Fitting a nanobody to a bacterial DNA topoisomerase

The starting design was a 126-residue nanobody that sat across helices and loops of a bacterial ATP-hydrolyzing DNA topoisomerase, using all three of its binding loops (CDRs). All structures and binding outcomes here were computed rather than measured.

Target sequence, possibly a single domain: MKSFPPRSIPDVRDGLTREERVVLWMLGTLERERGGRNVPTAMLYGRVVEHIDISVPELQRILARFIGPQG

Starting nanobody: EVQLVESGGGLVQPGGSLRLSCAASGFNFGIYSMSWVRQAPGKGLEWIGRINHLGFEFYNPSLKSLVTISRDNSKNTLYLQMNSLRAEDTATYYCARNPFDLSWYDDDDRDSFDYWGQGTTVTVSS

Folding the sequences together gives this model.
Amino acid sequence: MKSFPPRSIPDVRDGLTREERVVLWMLGTLERERGGRNVPTAMLYGRVVEHIDISVPELQRILARFIGPQG
Amino acid sequence: EVQLVESGGGLVQPGGSLRLSCAASGFNFGIYSMSWVRQAPGKGLEWIGRINHLGFEFYNPSLKSLVTISRDNSKNTLYLQMNSLRAEDTATYYCARNPFDLSWYDDDDRDSFDYWGQGTTVTVSS
């Protein structure tokens, strides 16, 4: 795994918080590491907590915000 | 509403090249994986490939040498470059959005698609 994204303040221009950026970055990186295979949420959580202090319910809320037409 | 609109299809000679575009709207394009899928006349759907939100590309191995998927998040546009086209590449080409998978333990490798475009038709003929 390469370096984690910089710890910048949330950029309101894309509508993502710092935690959301870390989660998306880790998800896309893990997919690449797995050769395009699905990334189970348990695996994602195990890697995200190496970078930020987040609970399982907090991760699940972040992922739920990405679901739906508007993302 | 989510809309995906493909363009760039048409008649092309064997050996030719073509670039298809997919204009996306109604959702945050930059955080979604996007796929191309095709359907030849009288045949089933064939997955071409996917590009994820970080720009990593994944391809059907049988098509990998013929196609390149790219995206431009500033234009909300997905692209498919096709080269060395053959008659068997005649098909309707669809842009499709891959949903997020929230399954805690599921590692199923099958792609799924929650929104589709109308398709653009490519005909490869002498």
């Amino acid at each position: 795994m390469k370096s984690f994204p910089p710890r910048s303040i949330p950029d309101v221009r894309d509508g993502l918080t710092r935690e959301e950026r870390v989660v998306l970055w880790m998800l896309g990186t893990l997919e690449r590491e797995r050769g395009g295979r699905n990334v189970p949420t348990a695996m994602l959580y195990g890697r995200v907590v190496e970078h930020i202090d987040i609970s399982v319910p907090e991760l699940q809320r972040i992922l739920a915000r990405f679901i739906g037409p508007q993302g | 509403e989510v809309q995906l609109v493909e363009s760039g299809g048409g008649l092309v000679q064997p050996g030719g090249s073509l670039r298809l575009s997919c204009a996306a709207s109604g959702f945050n394009f930059g955080i979604y994986s996007m796929s191309w899928v095709r359907q030849a006349p009288g045949k089933g759907l064939e997955w071409i490939g996917r590009i994820n939100h970080l720009g990593f590309e994944f391809y059907n191995p049988s098509l990998k040498s013929l196609v390149t998927i790219s995206r431009d998040n500033s234009k909300n546009t997905l692209y498919l470059q096709m080269n060395s086209l053959r008659a068997e590449d005649t098909a309707t080409y669809y842009c499709a959005r891959n949903p997020f998978d929230l399954s805690w333990y599921d590692d199923d490798d099958r792609d799924s698609f929650d929104y589709w475009g109308q398709g653009t038709t490519v005909t490869v003929s002498s």

Numbering runs sequentially along each chain, without an antibody scheme. CDR1 lay against target L24 and F66 to Q70, and CDR2 followed target L24 to G36. CDR3 covered the hydrophobic target residues L24, L27, L63, F66 and I67, and ran alongside target R37 to A42. Each round made replacements in the parent, the best design up to that point.

In round 1, Y32F and F100D greatly weakened predicted binding, leaving no reliable pose. Binder Y32 had hydrogen-bonded to the target backbone, while F100 had rested on target L24, L27 and F66. Burying a charge in that greasy patch was probably costly, though the two replacements were not separated.

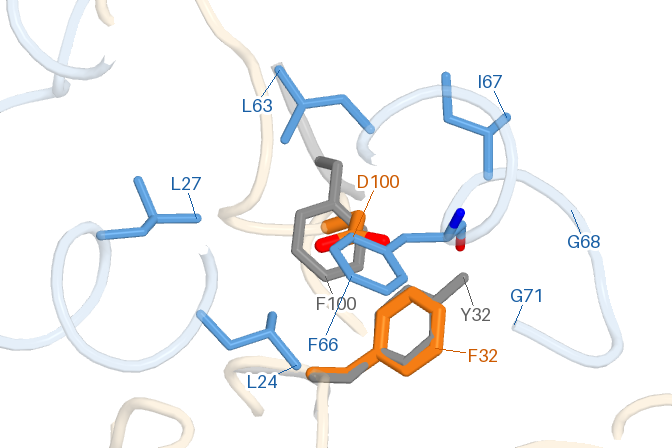
F100D and Y32F overlaid on the parent's pose, with old side chains gray, new ones orange and target residues, including L24, L27 and F66, blue. Dashes in these pictures mark polar contacts in a single prediction; the text counts only contacts that most of the models share.

In round 2, F56K and S103N made the nanobody a far worse predicted binder. Its F56 had leaned on target G28 and R32, and S103 had shared a backbone hydrogen bond with target T41. The variant's placement was uncertain, but lysine beside that arginine may have been repelled.

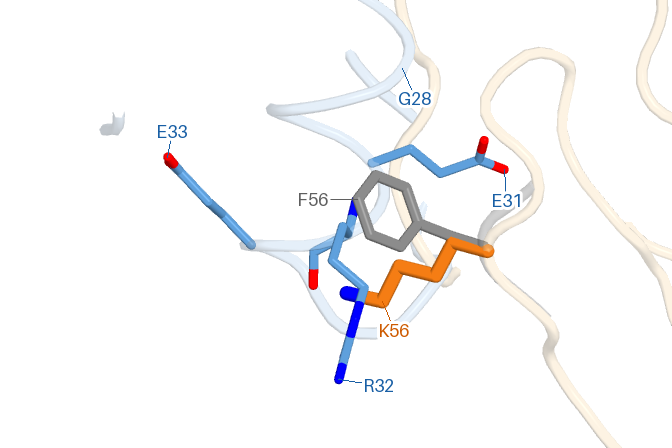
F56K overlaid on the parent's pose, near target G28, E31 and R32.

In round 3, I31S and D108S seemed to hurt predicted binding badly, and no dependable complex emerged. Binder I31 had nestled against target L24 and F66, whereas D108 only grazed target N38, making lost hydrophobic contact the likelier cause.

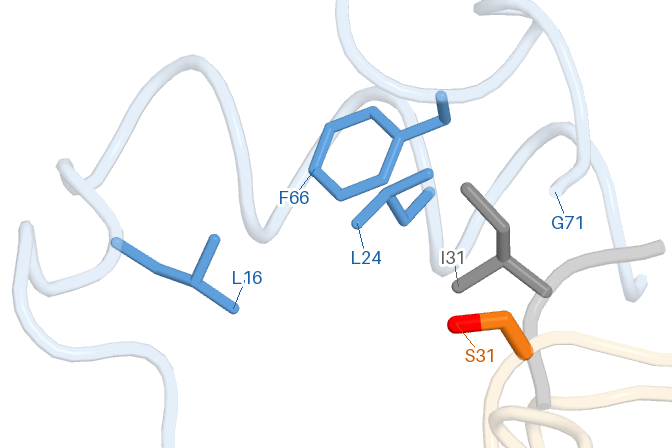
I31S beside target L16, L24 and F66.

Round 4's Y32S and F56W reduced predicted affinity. Binder S32 lost the tyrosine's hydrogen bonds to target F66 and G68 and found no lasting substitute. Binder W56, despite its larger ring, kept target R32 but lost G28.

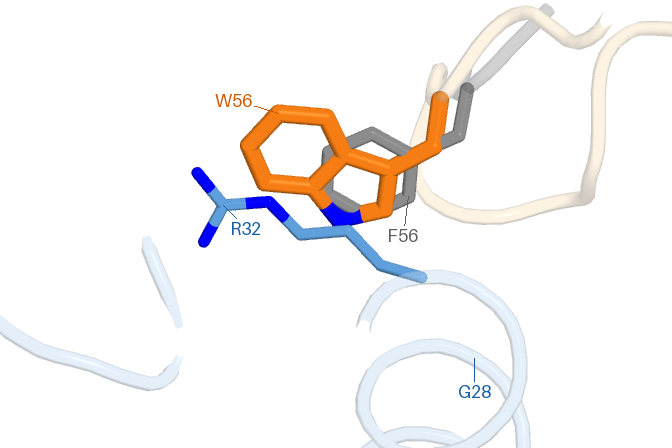
F56W beside target G28 and R32.

In round 5, N28V, Y32W and D106N left predicted binding about unchanged and were not kept. Binder V28 and N106 preserved backbone hydrogen bonds with target Q70 and N38, respectively, and such bonds need no particular side chain. Binder W32 traded hydrogen bonds for packing against target I67 and G71.

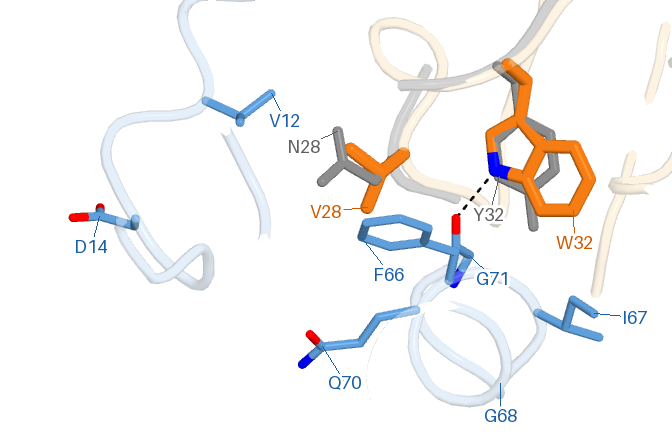
Y32W and N28V near target I67, Q70 and G71.

In round 6, I31W, H53F and Y105L made the modelled nanobody bind far worse, with no convincing pose. Binder I31 and H53 had both touched target L24, and binder Y105 had touched target A42. Larger rings may have crowded the shared leucine, and phenylalanine could not reproduce the histidine's hydrogen bond to its backbone.

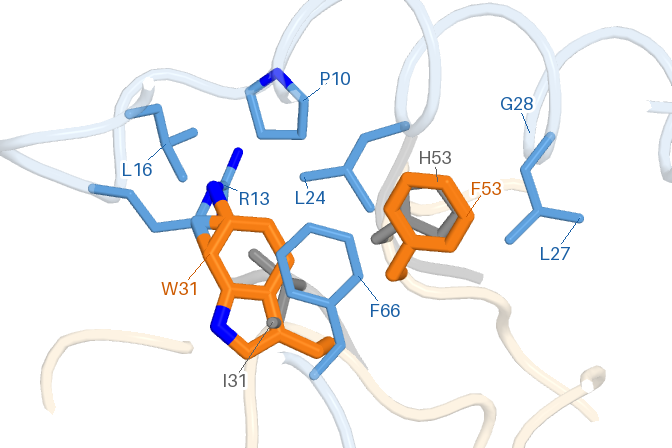
I31W and H53F around target L24, L27 and F66.

In round 7, F27T and I31Q appeared to damage predicted binding severely, and the pose became uncertain. Binder F27 had lain against target Q70, and binder I31 against target L24 and F66. Polar replacements plausibly gave up that packing.

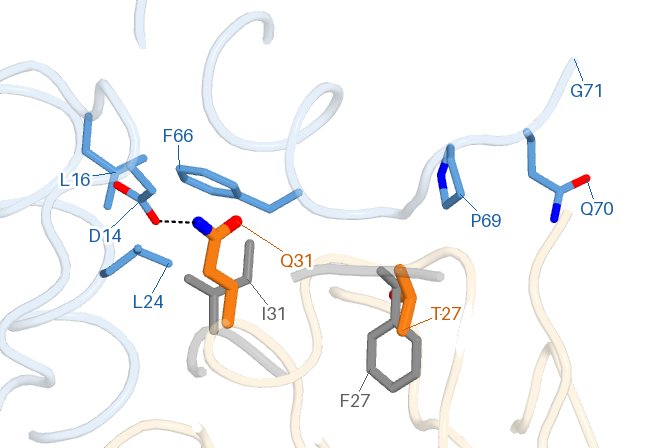
I31Q and F27T near target L24, F66 and Q70.

Round 8's I31F, D101S and Y105D sharply reduced predicted affinity. Binder F31 still reached the hydrophobic patch, and S101 still bonded to target N38. But binder D105 lost target A42, and L102 lost its backbone hydrogen bond to target T41, suggesting a loosened CDR3.

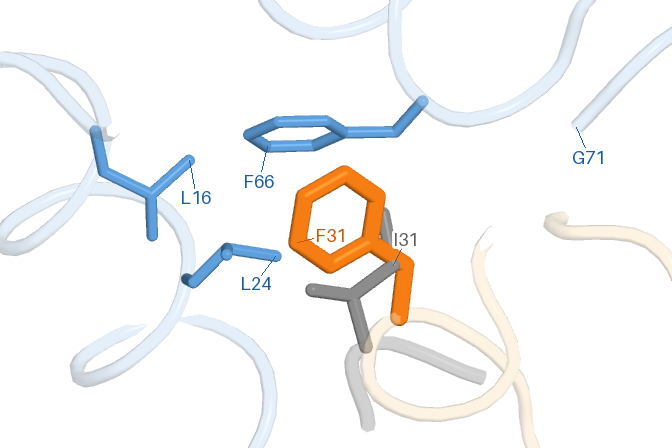
I31F beside target L16, L24 and F66.

In round 9, H53K and D107S greatly weakened predicted binding, and the variant could not be placed reliably. It lacked both the histidine that had bonded to target L24 and the aspartate that had formed a salt bridge with target R37. Either loss could have mattered.

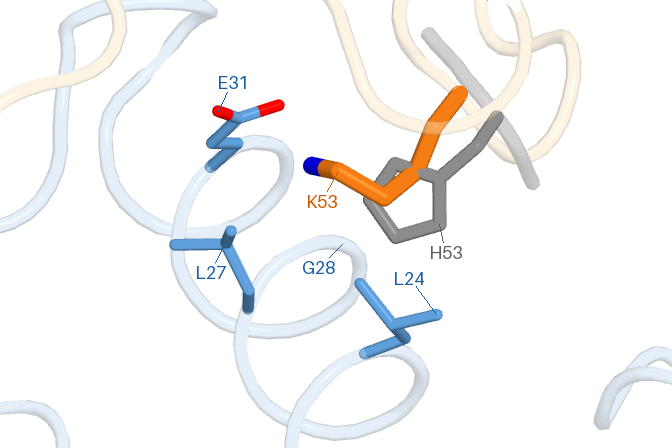
H53K near target L24, L27 and E31.

In round 10, N52R and H53I made for a far worse predicted binder with no settled pose. Binder N52 had hydrogen-bonded to target G28 and E31, and H53 to target L24. Arginine may have been too long for this close fit, and isoleucine's side chain cannot hydrogen-bond.

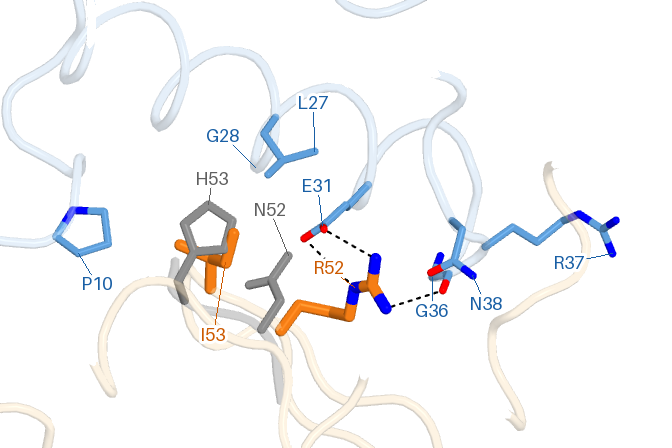
N52R and H53I near target L27, G28 and E31.

In round 11, Y32F, F100Y and S112N seemed to help predicted binding, and the variant became the parent. Binder F32 exchanged its hydrogen bonds for contact with target G71, Y100 retained target L24, L27 and F66, and binder position 112 still had no stable contact. These contacts did not explain the gain. Still, Y32F was tolerated here, which pointed to F100D as round 1's problem.

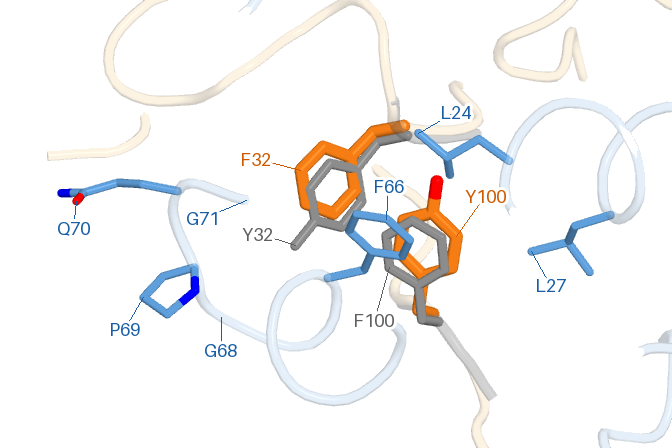
F100Y and Y32F with target L24, L27, F66 and G71.

Round 12's F58I and L102H sharply lowered predicted affinity. Binder F58 had spread across target E31, R32, G35 and G36, but isoleucine reached only G36. Binder H102 kept its backbone bond but lost target L63. New contacts elsewhere apparently could not repay the lost packing.

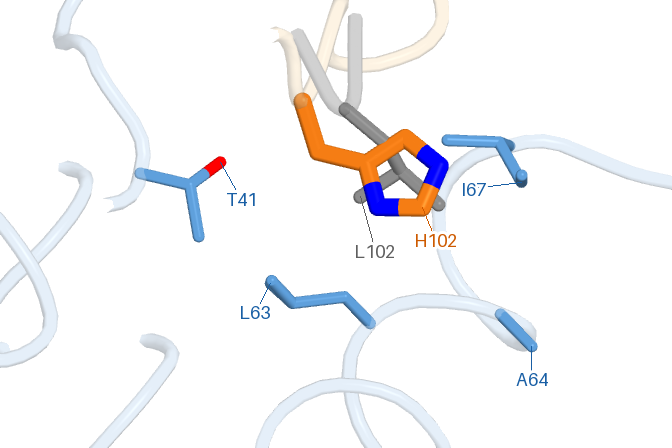
L102H among target T41, L63 and I67.

In round 13, F58Y and L102V left predicted binding roughly level, so the parent stayed. Binder Y58 kept most of the ring's contacts and hydrogen-bonded to the backbone of target R32. Binder V102 also lost target L63, suggesting that round 12 suffered more from the missing ring or the polar histidine.

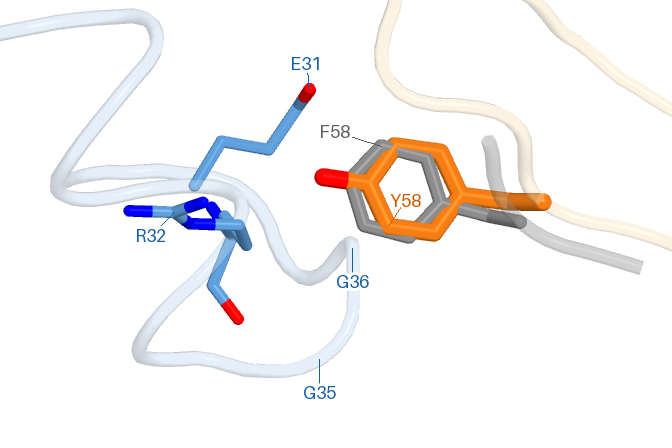
F58Y beside target E31, R32, G35 and G36.

In round 14, W104V and D107Y made the modelled nanobody bind far worse. Its W104 had contacted target T41, A42, Y45 and V56, with backbone bonds to the first two, whereas the small valine hardly reached the surface. Binder Y107 also gave up the parent's salt bridges to target R34 and R37.

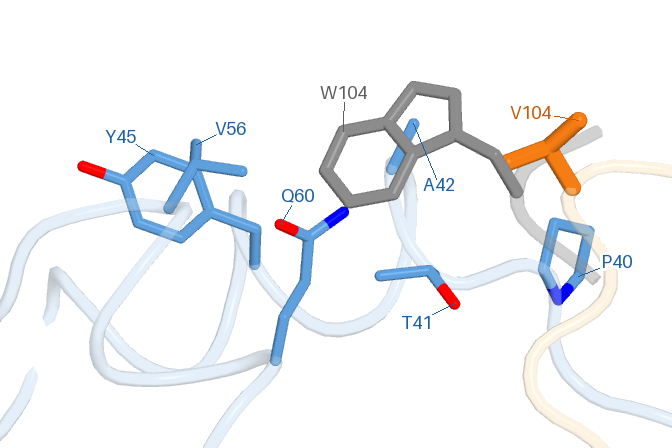
W104V near target T41, A42, Y45 and V56.

In round 15, N52Y and Y100W looked very harmful to predicted binding and gave no trustworthy pose. Binder N52 had bonded to target G28 and E31, while Y100 had fitted against target L24, L27 and F66. Either site may have lacked room for more bulk.

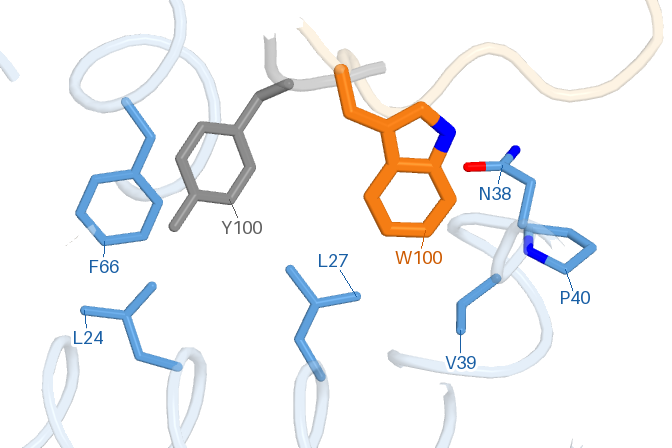
Y100W overlaid on the parent's pose, near target L24, L27 and F66.

Round 16's L102N and S103L cut predicted affinity steeply. Binder N102 lost contact with target T41, L63 and I67. Binder L103 picked up target L63 but lost the backbone-to-backbone bond with T41. Neighboring contacts went too, suggesting that CDR3 had shifted.

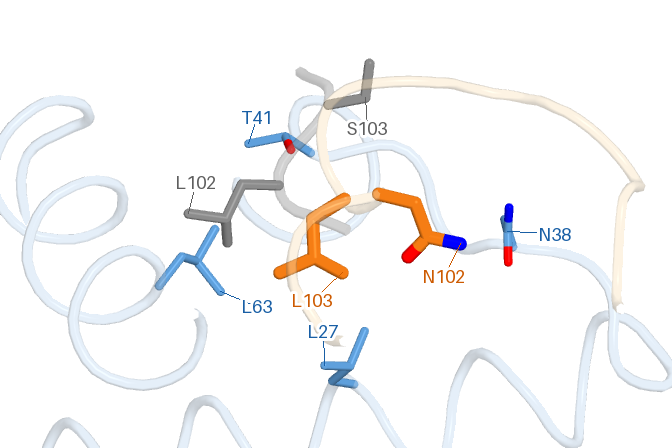
S103L and L102N near target T41 and L63, with the parent overlaid on the new pose.

In round 17, F56Y and D106N strengthened predicted binding, and both were carried forward. Binder Y56 stayed against target R32, and N106 kept its backbone bond to target N38. Binder D108 gained a backbone bond to that same asparagine, and R110 gained a salt bridge with target E31, so the benefit may have been indirect.

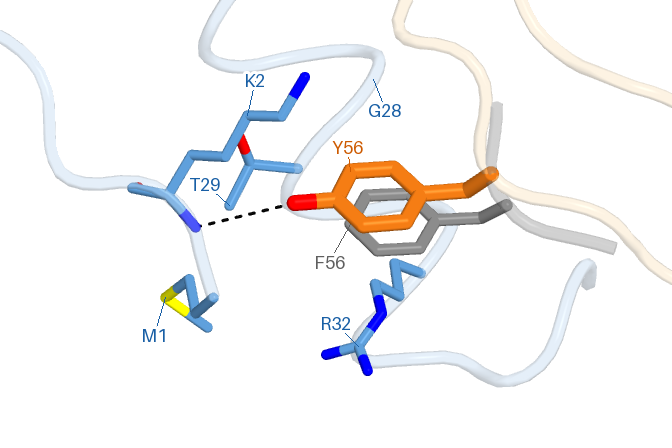
F56Y beside target G28, T29 and R32.

In round 18, G26A and S33P made a better predicted binder, which became the parent. Neither position had much target contact before or after, but binder F32, R97 and P99 gained packing against target Q70, P69 and I67, respectively. Both replacements restrict the backbone and may have settled the loops.

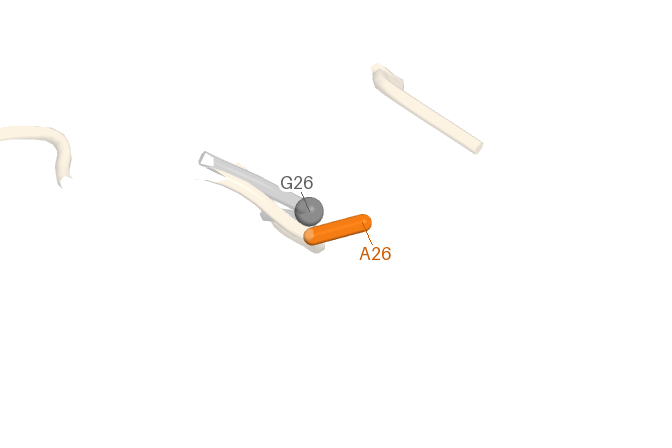
G26A, with no target residue close enough to draw.

In round 19, A26N and Y115W seemed neutral for predicted binding and were not kept. Binder N26 added a backbone hydrogen bond with target Q70. Binder W115 moved against target P69 while binder R97 lost its packing there, perhaps an even trade.

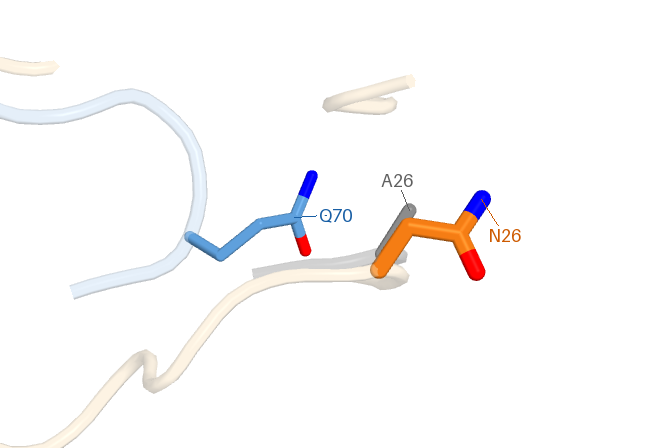
A26N beside target Q70.

The best design came from round 18 and was predicted to bind far better than the start, with a confidently modelled interface. It carried G26A, Y32F, S33P, F56Y, F100Y, D106N and S112N.

Final nanobody: EVQLVESGGGLVQPGGSLRLSCAASAFNFGIFPMSWVRQAPGKGLEWIGRINHLGYEFYNPSLKSLVTISRDNSKNTLYLQMNSLRAEDTATYYCARNPYDLSWYNDDDRDNFDYWGQGTTVTVSS

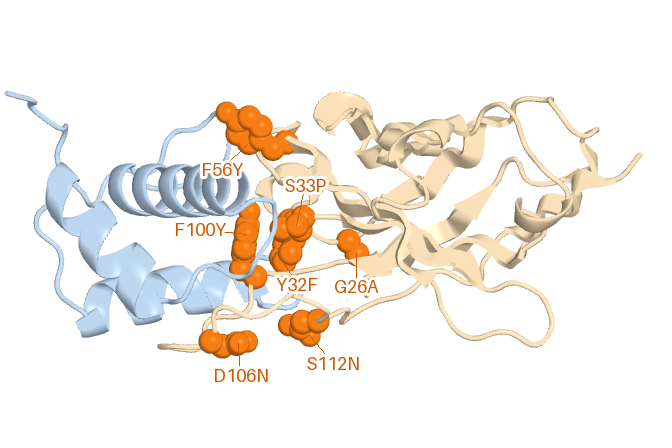
The final complex, with the target pale blue, the binder pale orange and side chains changed from the start as orange spheres.

Because replacements always came in groups, single-position preferences remained inferences. Over the target's hydrophobic patch, the predictions favored binder I31, phenylalanine or tyrosine at 100, and leucine or valine at 102. In the final model, Y100 touched target L27 and hydrogen-bonded to target E31. Along target L24 to G36, they favored the hydrogen-bonding binder residues N52 and H53, with phenylalanine or tyrosine at 56 and 58. In CDR3, they favored backbone pairing of S103 and the large W104 with target T41 and A42, plus an acidic D107 near target R34 and R37.

The predictions argued against polar replacements at binder positions 31 and 102, a charge at 100, extra bulk at 52, and loss of the rings at 58 or 104. They favored keeping that core chemistry while making modest changes within and around it.